# Side-chain swaps in a minibinder against an AraC family regulator

The target is an AraC family transcriptional regulator from *Methylobacterium nodulans*, possibly a single domain of it.

Target sequence: MTDEVHQRLRATMTEKPLGKQQVAQMMGMHRRTLSRRLKSEGTSFTQVADETRLSIAKQLLADTTLSLAQISAALEFSDPAAFTHAFQRWTGTTPSAWRKEHRRH

Starting minibinder: SAVEVAYLLAEGLFERAERLYEQTKRAAREKGVPEEEVEDLRRMYRIVRRYFEMVKREYEEEERRRRQ

In silico complex, binder last:
Amino acid sequence: MTDEVHQRLRATMTEKPLGKQQVAQMMGMHRRTLSRRLKSEGTSFTQVADETRLSIAKQLLADTTLSLAQISAALEFSDPAAFTHAFQRWTGTTPSAWRKEHRRH
Amino acid sequence: SAVEVAYLLAEGLFERAERLYEQTKRAAREKGVPEEEVEDLRRMYRIVRRYFEMVKREYEEEERRRRQ
């Protein structure tokens, strides 16, 4: 990947992800109220965020040649290790193993 | 609702993917970045867009039912 593409990816990686406080504000409610409503639905902000990113991660692993670092950054993880740990928790396997088994590109 | 949270998070990811893809396309035309690198980002953009559109439909369905 060229230096220009790496520079653009790095710029995207430093953008702030949407957090619970920001999402609560967008929904017109206090952060505590959002937490309570999600708990009553049997979930949490973290769980919804993780499920959203997992769905996209599987497709990126199967359909692109993006590195794990690039996928981690695109999905707003703090670092590639955090992405790998979360992916293993969600799926029981590593992102690399998943890609090897499901690669379509 | 959890669907609304998923919708807002997916929208943020889509906007990020769109900016990256457009910026990279522009740089590719100006600086001669290999087309293969642009193609991977185009696929990423399409994947994220399709996911966002799916969650948006689910949210809109939920909103219609709440108003009936």

All structures and effects described here are model predictions, and none has been checked by experiment.

## A6S/A10E

The A6S/A10E variant scores below the starting design, which remains the current lead. In the binder's first helix, Ser6 grazes target Val48 and Thr52 as alanine did, while the larger Glu10 rests against Thr52. Binder Tyr51 loses its own packing on Thr52 and gains a hydrogen bond to the target's Ser55 backbone. Glutamate may be crowding the tyrosine, though this pair cannot separate the two swaps.

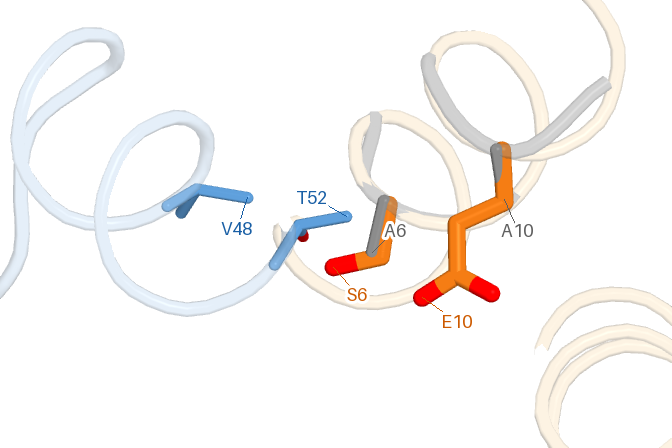
A6S/A10E beside target Val48 and Thr52, with old side chains in gray, new ones in orange and target residues in blue. The close-ups each come from a single predicted structure, whose polar contacts are dashed; the text goes by what most predictions agree on, which may be fewer bonds.

## V33H/D40L

V33H/D40L is predicted to stabilize the complex and becomes the current lead. In the second helix, Leu40 gives up aspartate's hydrogen bonds to target Thr65 but still packs against Thr65 and Leu66. A nonpolar side chain may suit this patch because it avoids the cost of burying a charge. In the binder's loop, Val33 only brushed target Glu4, and His33 has no lasting contact, but a contribution from it cannot be excluded.

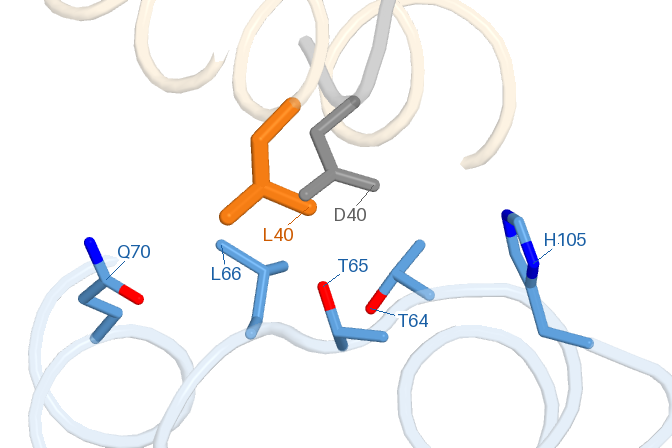
D40L with target Thr64, Thr65, Leu66, Gln70 and His105.

## R16E/R43K

With R16E/R43K, predicted affinity is far lower, and the lead stands. The variant has no reliable modelled binding position. In the lead, first-helix Arg16 hydrogen-bonds to the target's Ala73 backbone and lies against Glu76, while second-helix Arg43 bonds to the Asp63 backbone. Lysine keeps the positive charge, but Glu16 cannot donate arginine's hydrogen bond and could repel Glu76, making it the likelier cause.

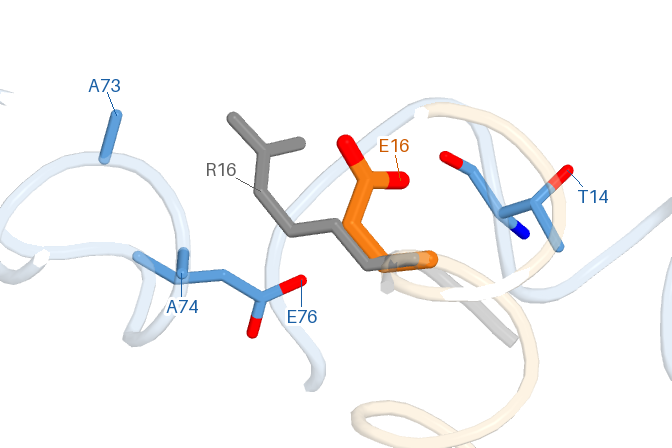
R16E, laid onto the earlier design's pose, with target Thr14, Ala73, Ala74 and Glu76.

## L13D/I47Y

L13D/I47Y is predicted to be strongly deleterious and is dropped. The model cannot place it on the target with confidence. Binder Leu13 had packed against target Leu75 and Glu76, and binder Ile47 against Gln59 and Leu60. Aspartate would bring a negative charge next to both a leucine and another acid, and tyrosine may be too bulky for isoleucine's place. Either could account for the loss.

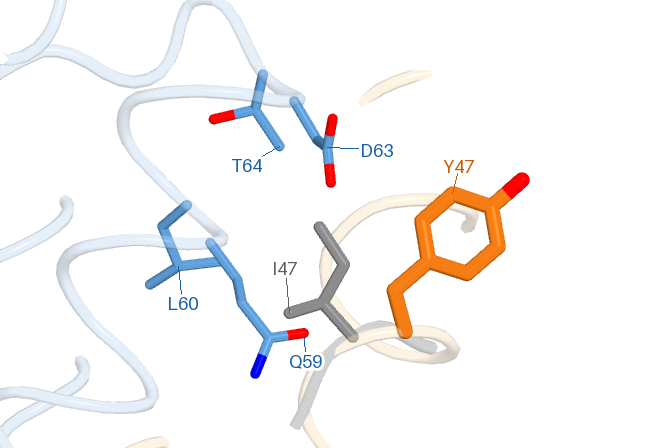
I47Y, superimposed on the earlier design's pose, with target Gln59, Leu60, Asp63 and Thr64.

## L9D/E11D

The first-helix pair L9D/E11D scores far below the current lead and is discarded, with no convincing bound arrangement. Binder Leu9 had nestled against target Phe45, Val48 and Ala49, whereas Glu11 had no steady partner. Forcing a charge into that hydrophobic patch is the probable problem, although both aspartates may also weaken the helix.

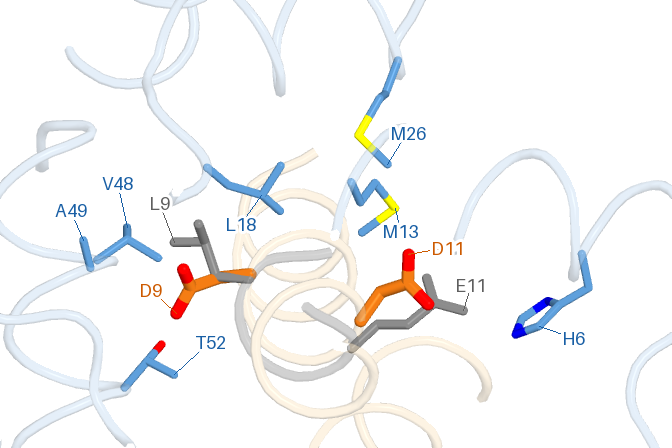
L9D/E11D, laid onto the earlier design's pose, with target His6, Met13, Leu18, Met26, Val48, Ala49 and Thr52.

## S1T/E11L

Predicted affinity is lower for S1T/E11L, so the lead is unchanged. At the binder's N-terminus, serine only skimmed target Met27, Leu38 and Glu41. Threonine packs against Arg37 and Leu38 and hydrogen-bonds to Glu41. Leu11, like the glutamate it replaces, has no regular target contact, and binder Arg16 newly meets target Met13. These added contacts do not explain the decline.

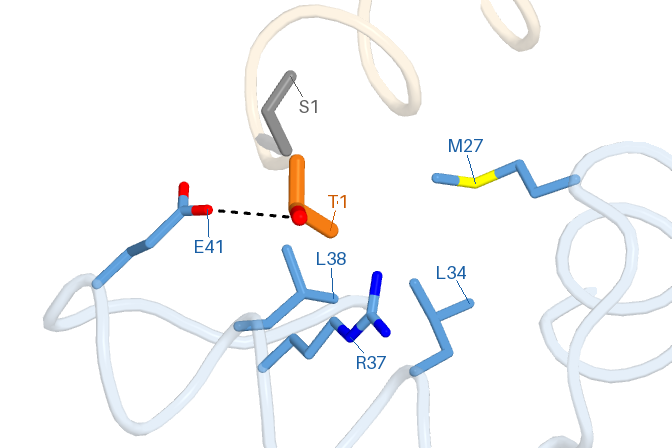
S1T with target Met27, Leu34, Arg37, Leu38 and Glu41.

## L41M

The single swap L41M is predicted to be beneficial, and this variant takes over as the current lead, retaining His33 and Leu40. In the second helix, Leu41 just reached target Leu66, and methionine lightly touches both Leu66 and Gln70. Its longer, flexible side chain may fit this edge of the interface better, though such faint contacts offer only a partial explanation.

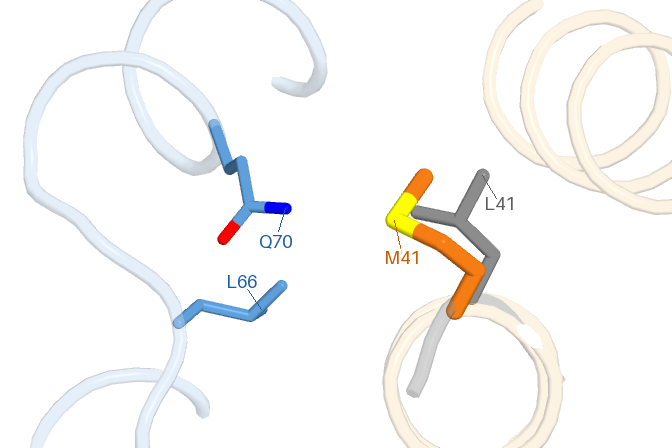
L41M beside target Leu66 and Gln70.

## A2D/Y51F

A2D/Y51F is predicted to destabilize the complex severely and is set aside. Its placement on the target is uncertain. In the lead, the backbone of binder Ala2 hydrogen-bonds to target Glu41, so aspartate would put like charges close together. In the second helix, Tyr51 lies against target Thr52, Ser55 and Ile56, and phenylalanine keeps its ring while removing the hydroxyl. The pair alone cannot show which change matters.

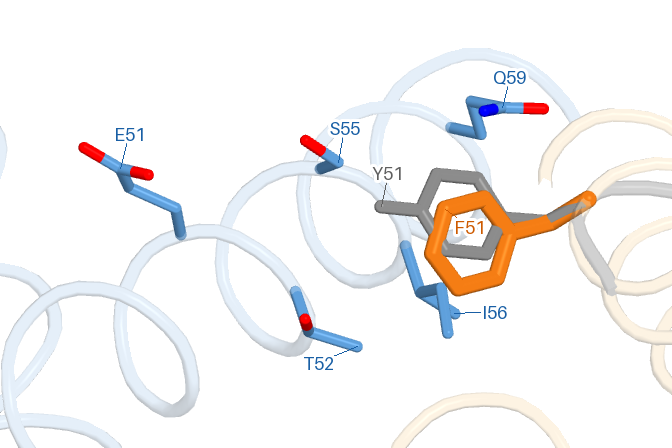
Y51F, superimposed on the earlier design's pose, with target Glu51, Thr52, Ser55, Ile56 and Gln59.

## A6K/K56R

A6K/K56R is predicted to be neutral and is not adopted. Despite its length, binder Lys6 only grazes target Val48 and Thr52, and position 56 in the second helix has no steady contact as lysine or arginine. A salt bridge appears between binder Glu15 and target Arg10, without a net gain.

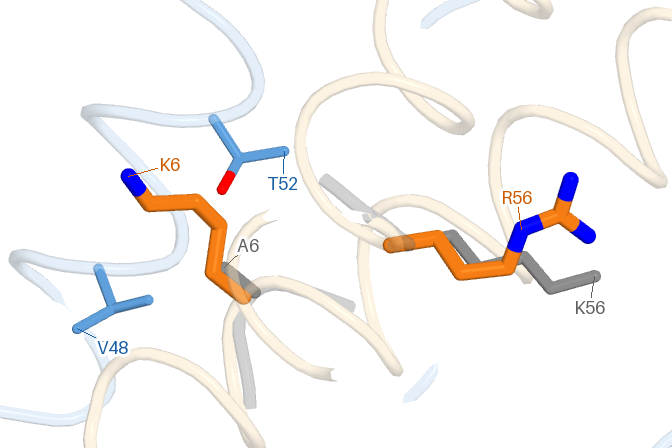
A6K/K56R, with target Val48 and Thr52 drawn.

## Y51F

On its own, Y51F scores level with the current lead, which stays. Phenylalanine preserves the packing against target Thr52, Ser55 and Ile56, so the hydroxyl appears dispensable. This points to A2D as the main liability in the earlier pair, plausibly through repulsion from target Glu41.

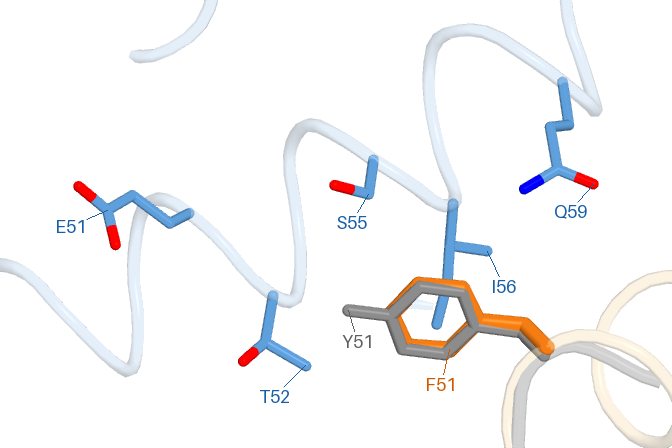
Y51F with target Glu51, Thr52, Ser55, Ile56 and Gln59.

## S1N

S1N leaves predicted affinity essentially unchanged and is not kept. Asn1 replaces serine's glancing contacts with a hydrogen bond from its backbone to target Glu41. Binder Val5 picks up target Leu34, and binder Glu15 again pairs with target Arg10. A bond at a mobile, exposed chain end may add little because water competes for it.

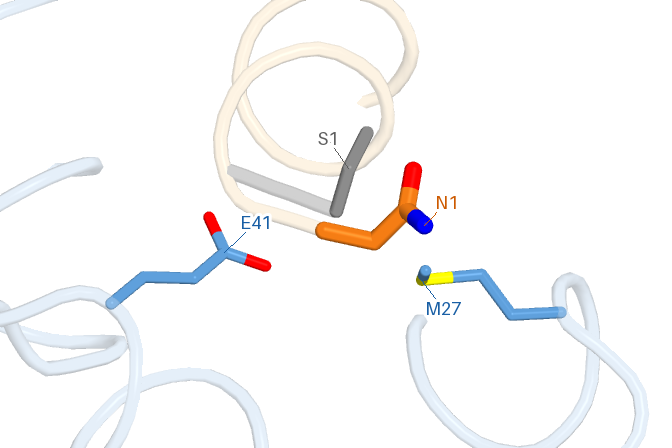
S1N beside target Met27 and Glu41.

## R43H

R43H is predicted to be neutral, so the lead keeps Arg43. Histidine trades the hydrogen bond to the target's Asp63 backbone for packing against Asp63 and Thr64. That bond therefore seems replaceable, which supports R16E as the more damaging half of R16E/R43K.

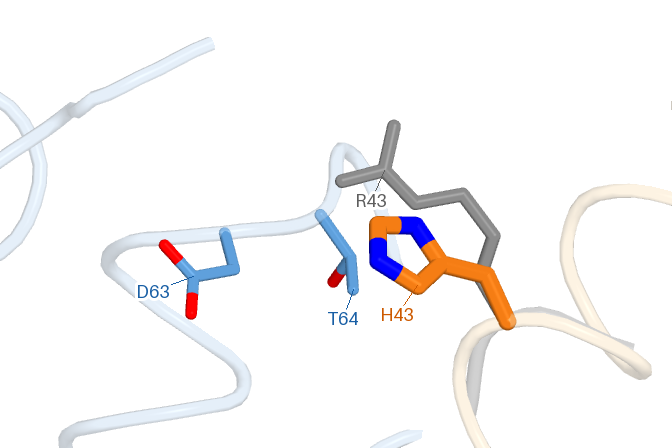
R43H beside target Asp63 and Thr64.

## M44L/I47M

For M44L/I47M, predicted affinity is much lower, and neither swap is carried forward. In the second helix, Leu44 meets target Leu60, Leu66 and Ala74 just as methionine did. Met47 keeps isoleucine's partners, Gln59 and Leu60, and extends to Asp63 and Thr64, while binder Leu40 loses target Thr65. Both swaps preserve hydrophobicity, so the altered shapes may disturb how the helix seats, but the contacts hardly account for so large a drop.

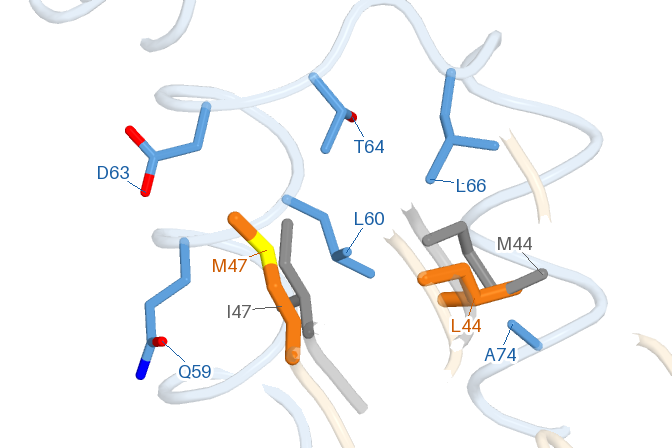
M44L/I47M with target Gln59, Leu60, Asp63, Thr64, Leu66 and Ala74.

## A6S

Alone, A6S scores about the same as the current lead and is not retained. Serine makes the same light contact with target Val48 and Thr52 as alanine. This suggests that A10E caused the decline of A6S/A10E, although that pair was made on the starting design.

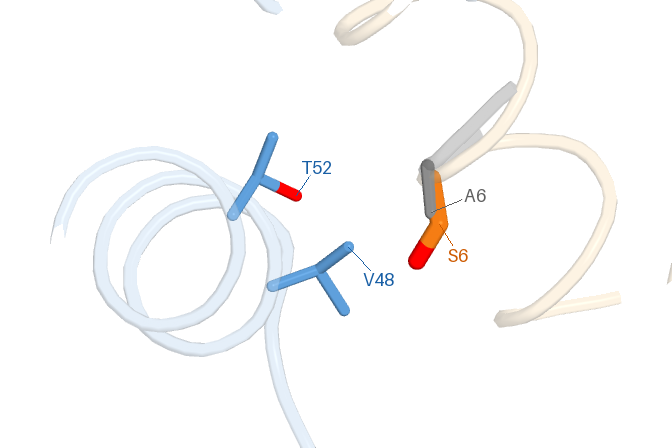
A6S beside target Val48 and Thr52.

## E15K

Reversing a first-helix charge with E15K has no clear effect on predicted affinity, and Glu15 stays. Both side chains only brush target Thr14. The salt bridge that Glu15 forms with target Arg10 in some variants thus appears unimportant.

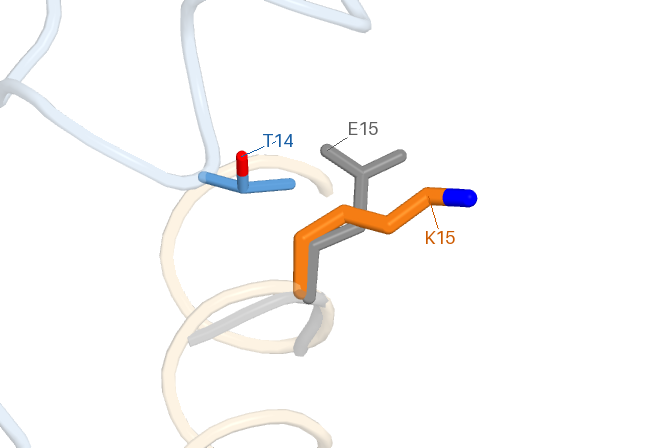
E15K beside target Thr14.

## R19N/M44I

R19N/M44I scores well below the current lead, by a wide margin, and is dropped. In the first helix, the shorter Asn19 loses arginine's hydrogen bond to the target's Thr14 backbone. Ile44 keeps target Leu60 and Leu66 but no longer reaches Ala74. Binder Leu13 also leaves target Leu75 and Glu76, and binder Arg16 exchanges its bond to the Ala73 backbone for a salt bridge with Glu76. The interface seems to loosen beyond the swapped sites, and either swap could be responsible.

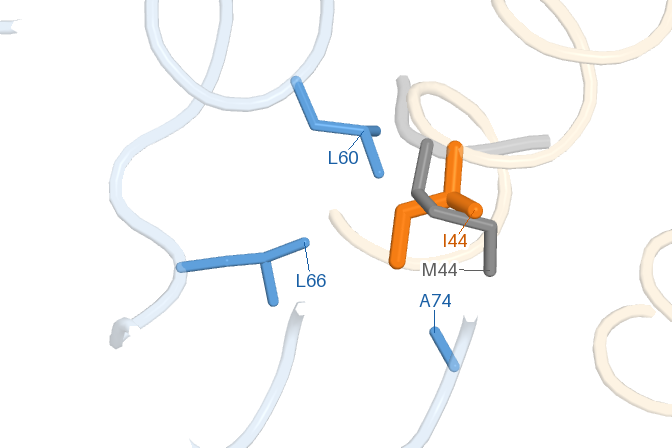
M44I with target Leu60, Leu66 and Ala74.

## The resulting design

The best design carries V33H/D40L/L41M. It scores far above the starting minibinder, and its interface is predicted with confidence.

Final sequence: SAVEVAYLLAEGLFERAERLYEQTKRAAREKGHPEEEVELMRRMYRIVRRYFEMVKREYEEEERRRRQ

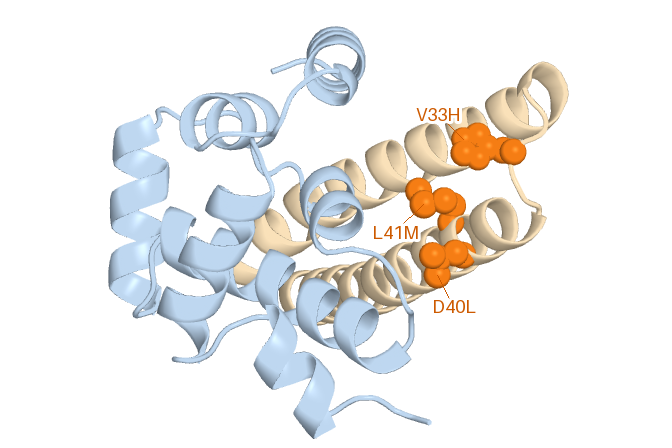
The whole final complex, with the target in pale blue, the binder in pale orange and side chains that differ from the start as orange spheres.

## What the predictions favor

The predictions favor hydrophobic side chains along both binder helices. In the first, Val5, Leu8 and Leu9 cover a target patch that includes Met26, Met27, Phe45 and Val48, while Leu13 meets Ile56 and Leu75, and Leu20 meets Ala73 and Ala74. In the second, Met44 and Ile47 pack around target Leu60, and either tyrosine or phenylalanine at 51 suits Thr52, Ser55 and Ile56. Near target Leu66, methionine is preferred to leucine at binder position 41, and Leu40 is favored in the company of His33.

Binder Arg16 and Arg19 reach the target backbone at Ala73 and Thr14 and look worth keeping, though neither was swapped alone. Binder positions 6, 15 and 43 tolerate the alternatives tried, and extra contacts at position 1 bring no predicted gain.

The main thing to avoid appears to be an acidic residue at binder position 2, 9, 13 or 16, or less severely at 10, where it would face target glutamates or interfere with packing. Reshaping positions 44 and 47 also looks risky, even with other hydrophobic residues. Both cautions rest on paired swaps, so the share of each position remains an inference.